# Fitting a helical minibinder to a nuclear transport factor 2 family protein

A surface that mixes aromatic rings with charged and polar groups poses an awkward problem. The rings favor burial, whereas their polar neighbors give up water at a cost unless they find new partners. This site, on a nuclear transport factor 2 family protein from Bacteroidota, set phenylalanines among arginines, lysines and amides on strands, loops and a helix.

The target sequence was: MKKALLLLLVAISTHGLLQAQTTEDSVKAAVNQLFEGMKTANAGLVKTAFADSAILQTIITRNKEGKTVIRNEAVSAFADFVGKQTAGAADERIQFETIRIDGPLASVWTPYKFYFNGQFSHCGVNSFQLVRLNGQWKIQYLIDTRRKDKCE

The 77-residue binder started as: QSATAQFYMQMIQRLQKMRKKAKKQLKEAKKKGKGPAAKKLEKMLKILKKLLSAVFDGYQEQAELEEEEEEEEEEEQ

Modelled complex:
């Protein structure tokens, strides 16, 4: 009786831990789908990583007036750029620094280095907001910074 | 979207095609033991890599210029 209860309690505890890891893994997989699509020059894979209403932005701090501006880019335009590259050309390497999940919302912070055709181009941070839509995690909002130095 | 951005994209695509061809030729030259041809192709690949980086930077700078132009138009309203 006591041994069976202990085994049940361990099984319940490990099941909960596996489910939490599976949810985080599914959020990571959604983010990684974007970068896999980029690296394989697969416009469709890039496009489907985003929600239909998604916003994609870049913070630009290098304009001639020295002020910060936001560049907006349509997901379709970005996916078309990716699809015109050769495989391996657009290689963004990330680290998952922070992942926070609250039900159908995920916030992900990824420092990154971008390589174009094997050459270092720039680094920065991606800030993701993902939403679980119809059982799938989709990028609803992505904004990044870009710089040539102070990487790492 | 602009004609200038399309020019940079066309240049990127042309350079990538040249790089792909040069990589194939290098692999064949090494397989056939053609050292001088392989060395020439390795130099060409280094040049293509630098050109791709420069053209990509130009493509990104063009996007910044277009964003600044749009901002100026909005401020005039």
């Amino acid at each position: 009786m006591k041994k069976a209860l202990l085994l049940l309690l361990v099984a319940i505890s490990t099941h909960g831990l596996l489910q939490a890891q599976t949810t985080e893994d599914s959020v990571k997989a959604a983010v990684n789908q974007l970068f896999e699509g980029m690296k394989t020059a697969n416009a469709g894979l890039v496009k489907t990583a985003f929600a239909d209403s998604a916003i994609l932005q870049t913070i630009i701090t290098r304009n001639k007036e020295g002020k910060t501006v936001i560049r907006n880019e349509a997901v379709s335009a970005f996916a078309d750029f990716v699809g015109k590259q050769t495989a391996g050309a657009a290689d963004e390497r990330i680290q998952f620094e922070t992942i926070r999940i609250d039900g159908p919302l995920a916030s992900v912070w990824t420092p990154y280095k971008f390589y174009f055709n094997g050459q270092f181009s720039h680094c920065g941070v991606n800030s993701f907001q993902l939403v679980r839509l119809n059982g799938q995690w989709k990028i609803q909002y992505l904004i990044d910074t870009r710089r040539k130095d102070k990487c790492e | 979207q602009s004609a200038t951005a399309q020019f940079y994209m066309q240049m990127i695509q042309r350079l990538q095609k040249m790089r792909k061809k040069a990589k194939k030729q290098l692999k064949e030259a090494k397989k056939k033991g053609k050292g001088p041809a392989a060395k020439k192709l390795e130099k060409m690949l280094k040049i293509l890599k630098k050109l791709l980086s420069a053209v990509f930077d130009g493509y990104q700078e063009q996007a910044e210029l277009e964003e600044e132009e749009e901002e100026e138009e909005e401020e005039e309203q």

All structures and binding outcomes here were computed predictions, and none was measured in an assay.

The binder met the target with two helices. Each variant was made from the current lead, initially the starting design, and compared with it. Residues below belong to the binder unless assigned to the target.

## Lysine in place of Gln13, tyrosine in place of Phe56, glutamine in place of Glu68

This variant underperformed in silico. In the first helix, Gln13 had rested on target Lys84. In the second, Phe56 had nestled among target Phe81, Phe114, Phe116 and Ser121, while Glu68 lacked a steady partner. The variant could not be placed reliably, leaving the cause unresolved.

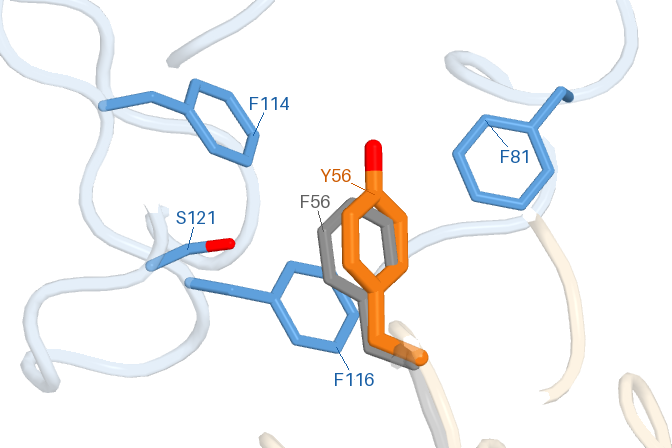
Tyrosine (orange) in place of Phe56 (gray) is shown with target Phe81, Phe114, Phe116 and Ser121 (blue). Each close-up shows one of several predicted models, with close polar atoms joined by dashes; only those that persist from model to model count as bonds in the text.

## Leucine in place of Ile12, methionine in place of Glu71

The pair was predicted to be neutral and was not kept. Leucine covered target Phe116 as its isomer had. Near the second helix's end, methionine gave up a salt bridge to target Lys67, while Gln16 gained hydrogen bonds to target Thr86. The bridge was perhaps dispensable, or its loss was offset.

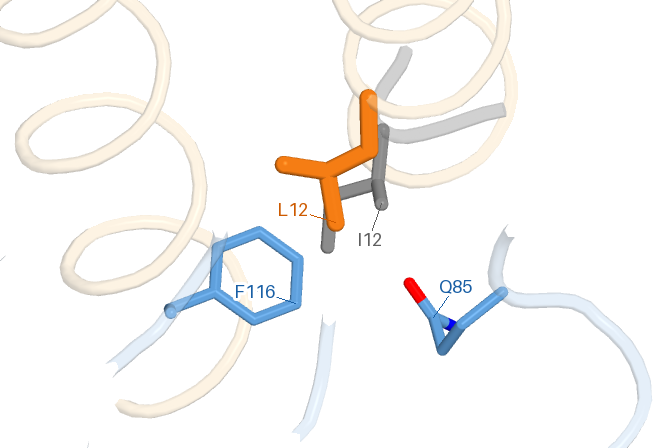
Leucine in place of Ile12 is shown with target Gln85 and Phe116.

## Valine in place of Ile12, methionine in place of Gln13, aspartate in place of Glu75

Together these substitutions were predicted to be deleterious. The original residues had contacted target Phe116, Lys84 and Lys67, respectively. Valine and aspartate each shortened a side chain and may have fallen short of their partners, but no dependable arrangement emerged to show this.

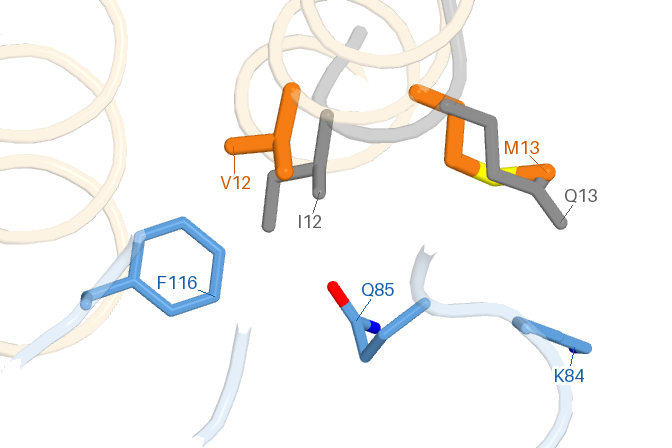
Valine and methionine in place of Ile12 and Gln13 appear with target Lys84, Gln85 and Phe116.

## Asparagine in place of Lys46, glutamine in place of Glu67

The variant outperformed the starting design in silico and became the current lead. Like glutamate, Gln67 lay against target Arg71, but it also hydrogen-bonded to the strand backbone at target Ile70 and Asn72. An amide can both donate and accept hydrogen bonds, whereas a carboxylate only accepts. Position 46 had no lasting contact in either form, making Gln67 the likelier, though unproven, contributor.

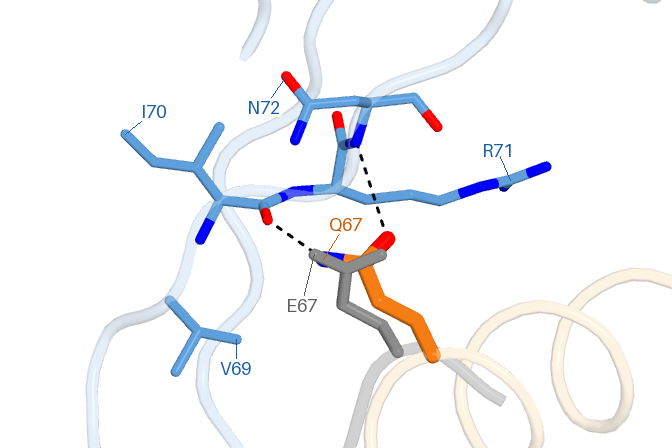
Glutamine in place of Glu67 is shown with target Val69 through Asn72.

## Aspartate in place of Ser53, histidine in place of Phe56

The prediction was strongly deleterious. Ser53 had leaned on target Gln119, one helical turn from Phe56 and the target's aromatic cluster. A carboxylate and a more polar ring may have been costly to bury there, although the variant's placement was too uncertain to tell.

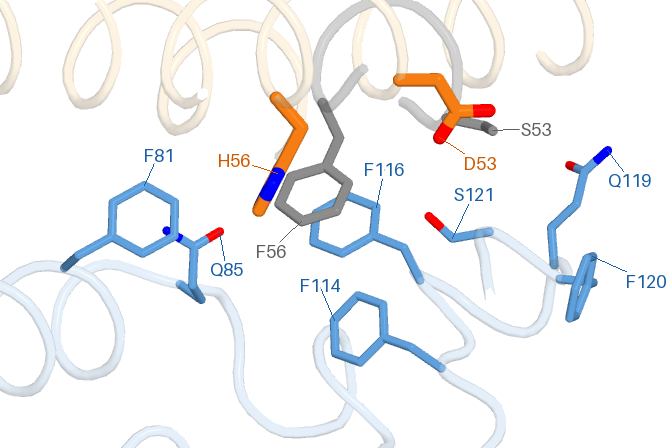
Aspartate and histidine in place of Ser53 and Phe56 appear with target Phe81, Phe114, Phe116 and Gln119.

## Glutamine in place of Lys49, threonine in place of Glu64

Predicted to be beneficial, both substitutions were carried forward. Lys49 had pressed against target Gly118 and Gln119, and Glu64 against target Ile60; their replacements only grazed the surface. Elsewhere, Gln60 gained a hydrogen bond to target Arg71 and Glu61 a salt bridge to target Arg62, while Arg19, Ser53 and Phe56 lost some contact. The benefit may have come from the second helix settling toward the target's arginines.

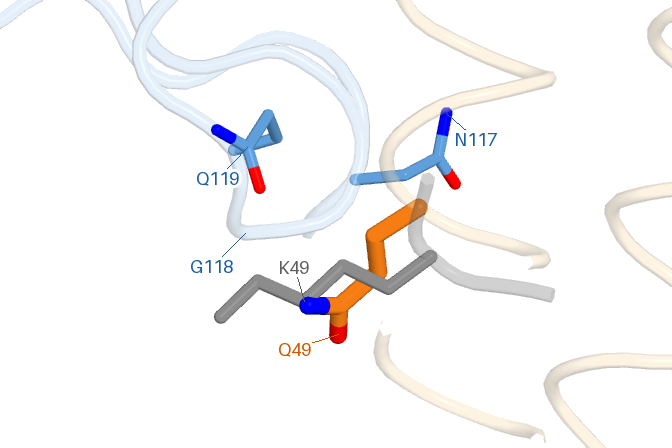
Glutamine in place of Lys49 is shown with target Asn117, Gly118 and Gln119.

## Methionine in place of Gln13, threonine in place of Ile47, leucine in place of Ala63

This combination outperformed the current lead in silico and replaced it. Gln13 and Ala63 had only brushed target Lys84 and Arg71, whereas methionine and leucine packed against them. Lysine and arginine have hydrocarbon stems, which plausibly suited these nonpolar partners. Position 47 stayed off the interface. New hydrogen bonds also joined Gln16, Gln60 and Thr64 to target Thr86, Arg146 and Arg71, respectively. No single substitution could be credited.

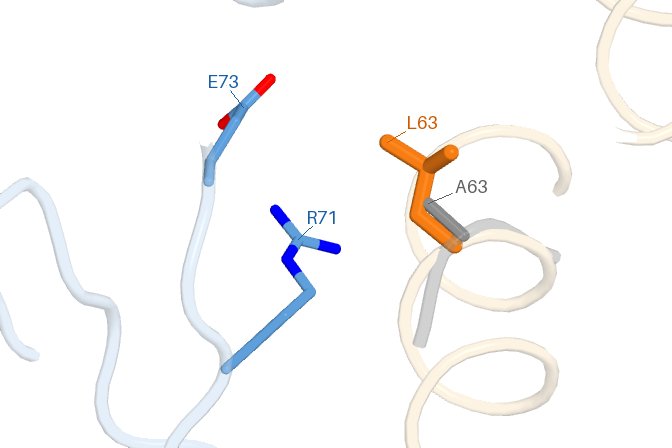
Leucine in place of Ala63 is shown with target Arg71 and Glu73.

## Isoleucine in place of Leu52, tyrosine in place of Phe56

In silico the variant roughly matched the current lead, which was retained. Position 52 still covered target Phe116 and Asn117, and tyrosine preserved the aromatic packing, although Gln60 lost its hydrogen bond to target Arg146. In this setting, the cluster apparently tolerated a hydroxyl on the six-membered ring.

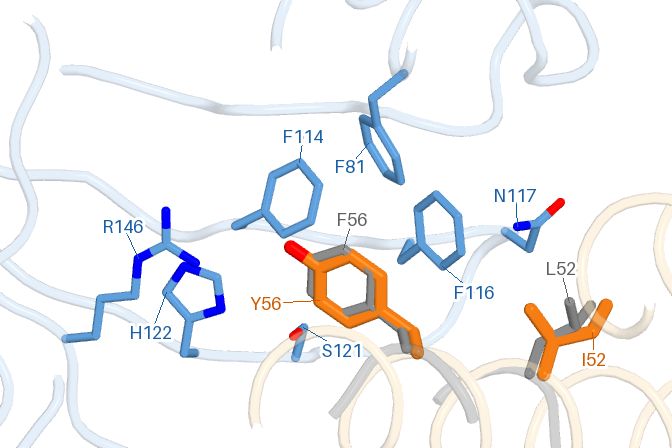
Isoleucine and tyrosine in place of Leu52 and Phe56 appear with target Phe81, Phe114, Phe116 and Asn117.

## Asparagine in place of Gln16, glutamine in place of Glu68

This pair underperformed severely in silico. Gln16 had hydrogen-bonded to target Gln85, Asn117 and the backbone of target Thr86; asparagine, a methylene shorter, bonded only to that threonine. Glu68, by now paired with target Arg62, lost its salt bridge along with its charge. Glu61 also parted from that arginine, and Met13 from target Lys84. Conservative changes had apparently loosened both helices.

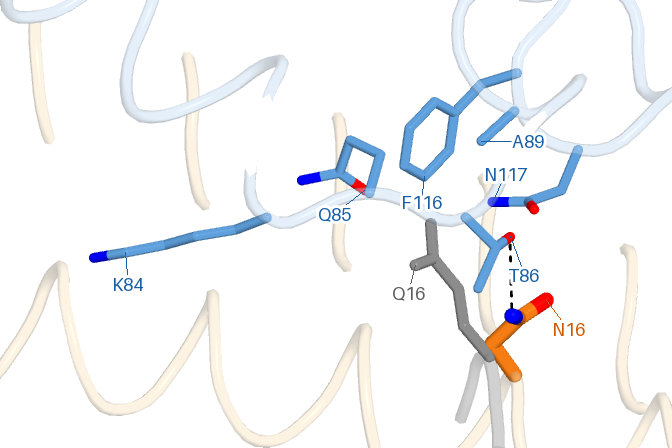
Asparagine in place of Gln16 is shown with target Gln85, Thr86 and Asn117.

## Lysine in place of Ser53, isoleucine in place of Leu65

These substitutions were predicted to be deleterious. Lysine packed against target Gln119, which serine had merely skimmed, and position 65 remained at the fringe of target Arg62. The contacts did not explain the decline.

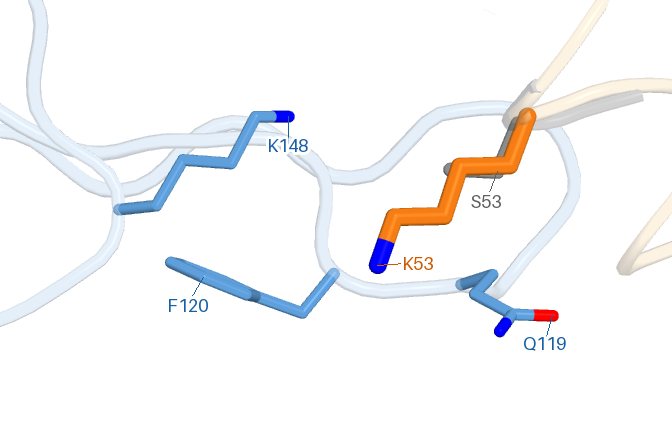
Lysine in place of Ser53 is shown with target Gln119, Phe120 and Lys148.

## Tyrosine in place of Thr64, arginine in place of Glu68

The variant underperformed the current lead in silico. Tyrosine spread across target Ile60, Arg62 and Val69 but lacked threonine's hydrogen bond to target Arg71. Arginine put a positive charge beside target Arg62, where a salt bridge had been, and Met13 slipped off target Lys84. Repulsion and lost contacts probably outweighed the broader packing.

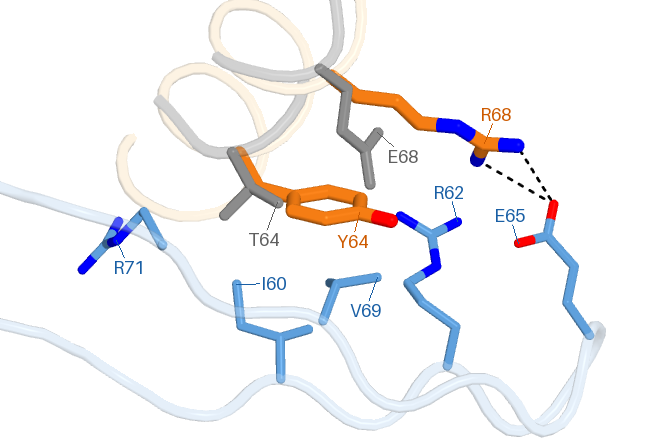
Tyrosine and arginine in place of Thr64 and Glu68 appear with target Ile60, Arg62, Val69 and Arg71.

## Methionine in place of Glu61, valine in place of Leu63

A deleterious effect was predicted. Uncharged methionine could not maintain the salt bridge to target Arg62, and valine seemed too short to reach target Arg71. A new hydrogen bond between Gln16 and target Thr86 apparently did not compensate.

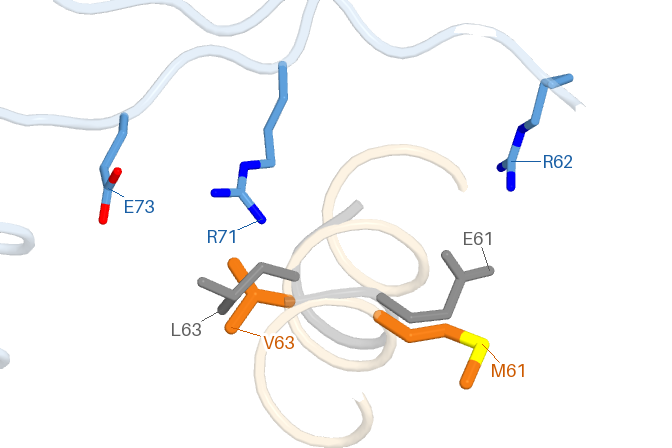
Methionine and valine in place of Glu61 and Leu63 appear with target Arg62, Arg71 and Glu73.

## Tyrosine in place of Arg19, proline in place of Gln49

The predicted effect was neutral, and neither substitution was adopted. Tyrosine lost arginine's hydrogen bonds to target Asn117 but still lay against that loop residue, suggesting that packing by a large side chain could suffice. Proline, despite its tendency to disturb helices, kept glutamine's glancing contact with target Asn117 and Gln119.

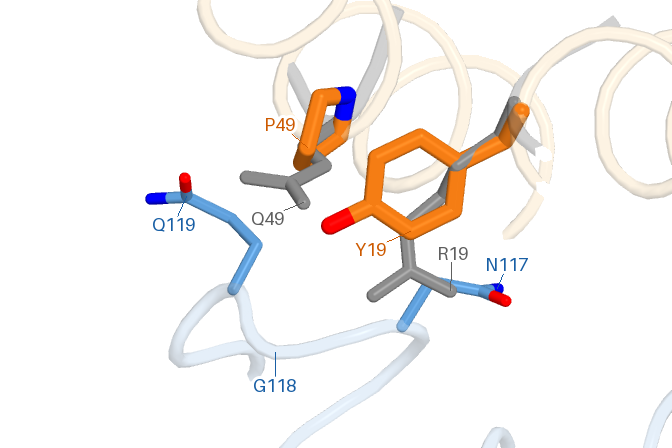
Tyrosine and proline in place of Arg19 and Gln49 appear with target Asn117 through Gln119.

## Asparagine in place of Leu52, methionine in place of Phe56, aspartate in place of Glu61

In silico this variant underperformed by a wide margin. Asparagine scarcely reached target Phe116 and Asn117, methionine missed target Phe114, and aspartate kept the charge but lost the bridge to target Arg62. Gln16 and Gln60 also shed contacts, though Gln49 gained a hydrogen bond to the target's backbone. Reduced nonpolar cover and shorter reach were both plausible causes.

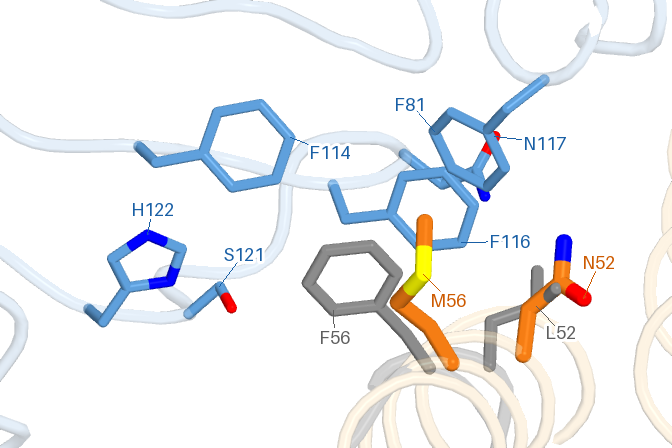
Asparagine and methionine in place of Leu52 and Phe56 appear with target Phe81, Phe114, Phe116 and Asn117.

## Valine in place of Arg19, aspartate in place of Ser53

The pair was predicted to be highly deleterious. Aspartate gained a hydrogen bond to target Ser121 and a salt bridge to target Lys148, and Gln49 bonded to the backbone of target Asn117. Valine, however, lost touch with that asparagine, while Gln60 and Leu63 lost contacts with target Arg146 and Arg71. The local gains seemingly came at a greater cost elsewhere.

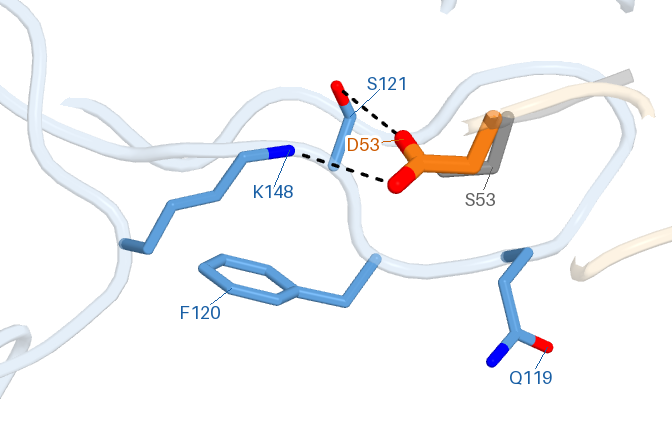
Aspartate in place of Ser53 is shown with target Gln119, Ser121 and Lys148.

## Serine in place of Arg19, glycine in place of Gln67

Computation predicted a deleterious result. Serine made none of arginine's contacts with target Asn117, and glycine had no amide to offer the backbone of target Ile70 and Asn72. Either loss could have mattered, as could glycine's low helix propensity.

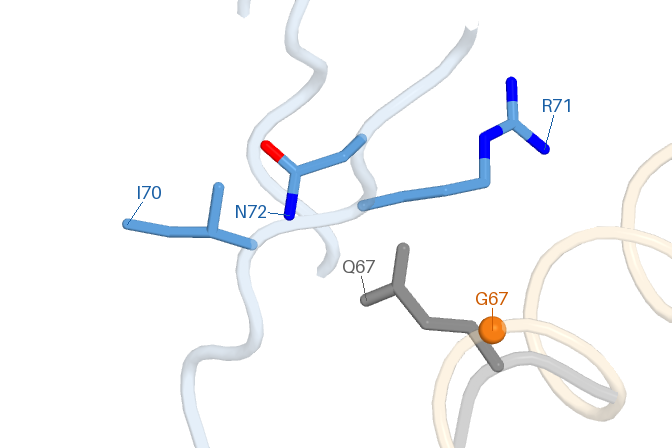
Glycine in place of Gln67 is shown with target Ile70, Arg71 and Asn72.

## Valine in place of Phe56, glutamine in place of Asp57

This variant greatly underperformed in silico. It lacked both the ring that had met the target's phenylalanines and the charge that had paired with target Lys148. No trustworthy binding geometry emerged, and the two effects could not be separated.

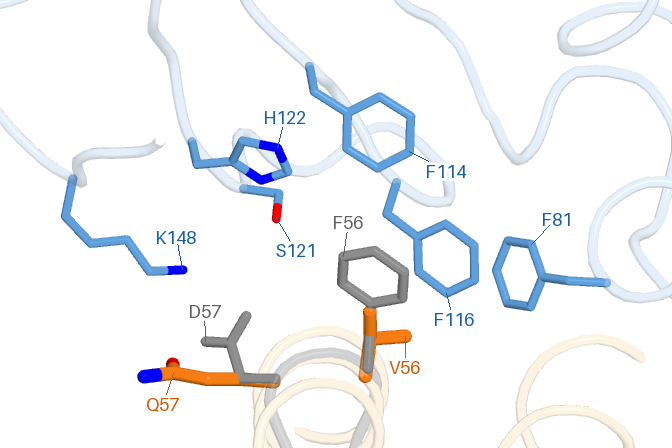
Valine and glutamine in place of Phe56 and Asp57 are overlaid on the current lead's pose, with target Phe81, Phe114, Phe116 and Lys148.

## Glutamate in place of Arg19, serine in place of Asp57, tyrosine in place of Glu61

A strongly deleterious outcome was predicted. The original residues had supplied hydrogen bonds to target Asn117 and salt bridges to target Lys148 and Arg62. Replacing these dispersed anchors together may explain why the variant found no well-defined position.

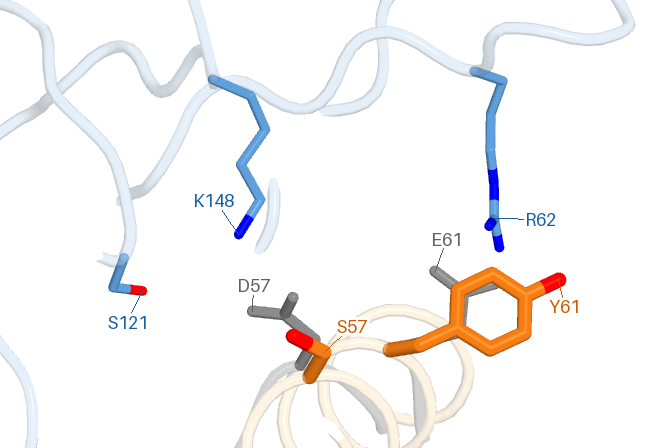
Serine and tyrosine in place of Asp57 and Glu61 are overlaid on the current lead's pose, with target Arg62, Ser121 and Lys148.

## Asparagine in place of Arg19, methionine in place of both Phe56 and Leu63

The combination underperformed sharply in silico. Asn19 only skirted target Asn117, Met56 again missed target Phe114, and Met63 hardly met target Arg71. Gln60 lost its hydrogen bond to target Arg146, although Gln16 gained one to target Thr86. Flexible methionine apparently could not reproduce the shapes it replaced, but its share of the decline was unknown.

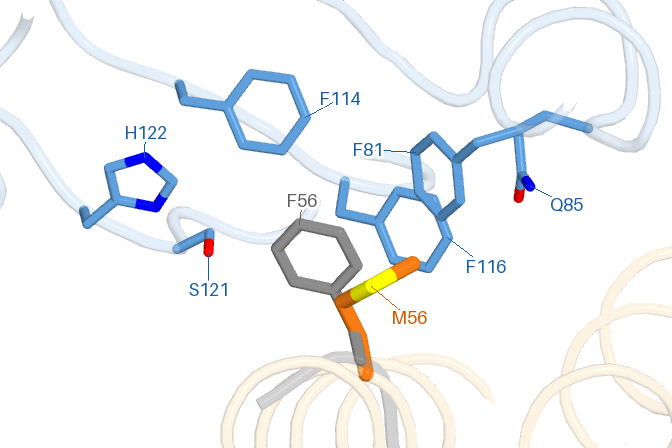
Methionine in place of Phe56 is shown with target Phe81, Phe114 and Phe116.

## The design and its site

The best design overall carried Met13, Asn46, Thr47, Gln49, Leu63, Thr64 and Gln67. It far outperformed the starting design in silico, and its interface was predicted with confidence.

Its sequence was: QSATAQFYMQMIMRLQKMRKKAKKQLKEAKKKGKGPAAKKLEKMLNTLQKLLSAVFDGYQEQLTLEQEEEEEEEEEQ

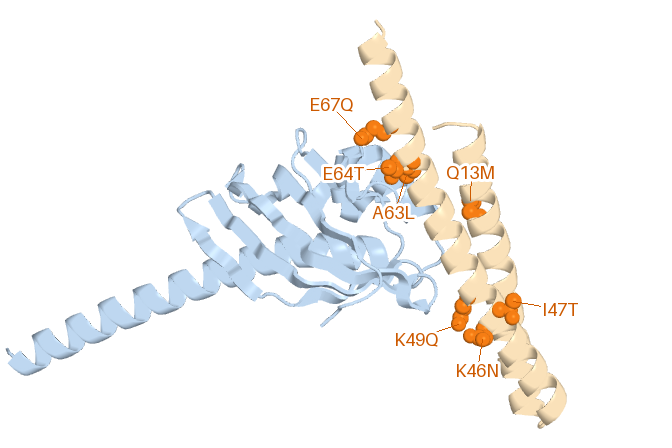
The final complex is shown with the target pale blue, the binder pale orange and the substituted side chains as orange spheres.

The predictions favored a nonpolar center over the target's phenylalanines: a six-membered aromatic ring at position 56, supported by Met9, Tyr59 and leucine or isoleucine at 12 and 52. Around it, they favored Met13 and Leu63 against target Lys84 and Arg71, and a large residue at 19 against target Asn117.

The preferred polar groups combined reach with matching chemistry. Glutamines at 16, 60 and 67 and threonine at 64 supplied hydrogen bonds, Asp57 paired with target Lys148, and Glu61 and Glu68 with target Arg62. Because substitutions came in groups, these individual preferences remained inferences. Taken together, the predictions argued against removing the six-membered ring at 56, placing a charge at 53, shortening the side chains at 16, 19, 61, 63 or 67, and neutralizing or reversing the acids at 57, 61 and 68.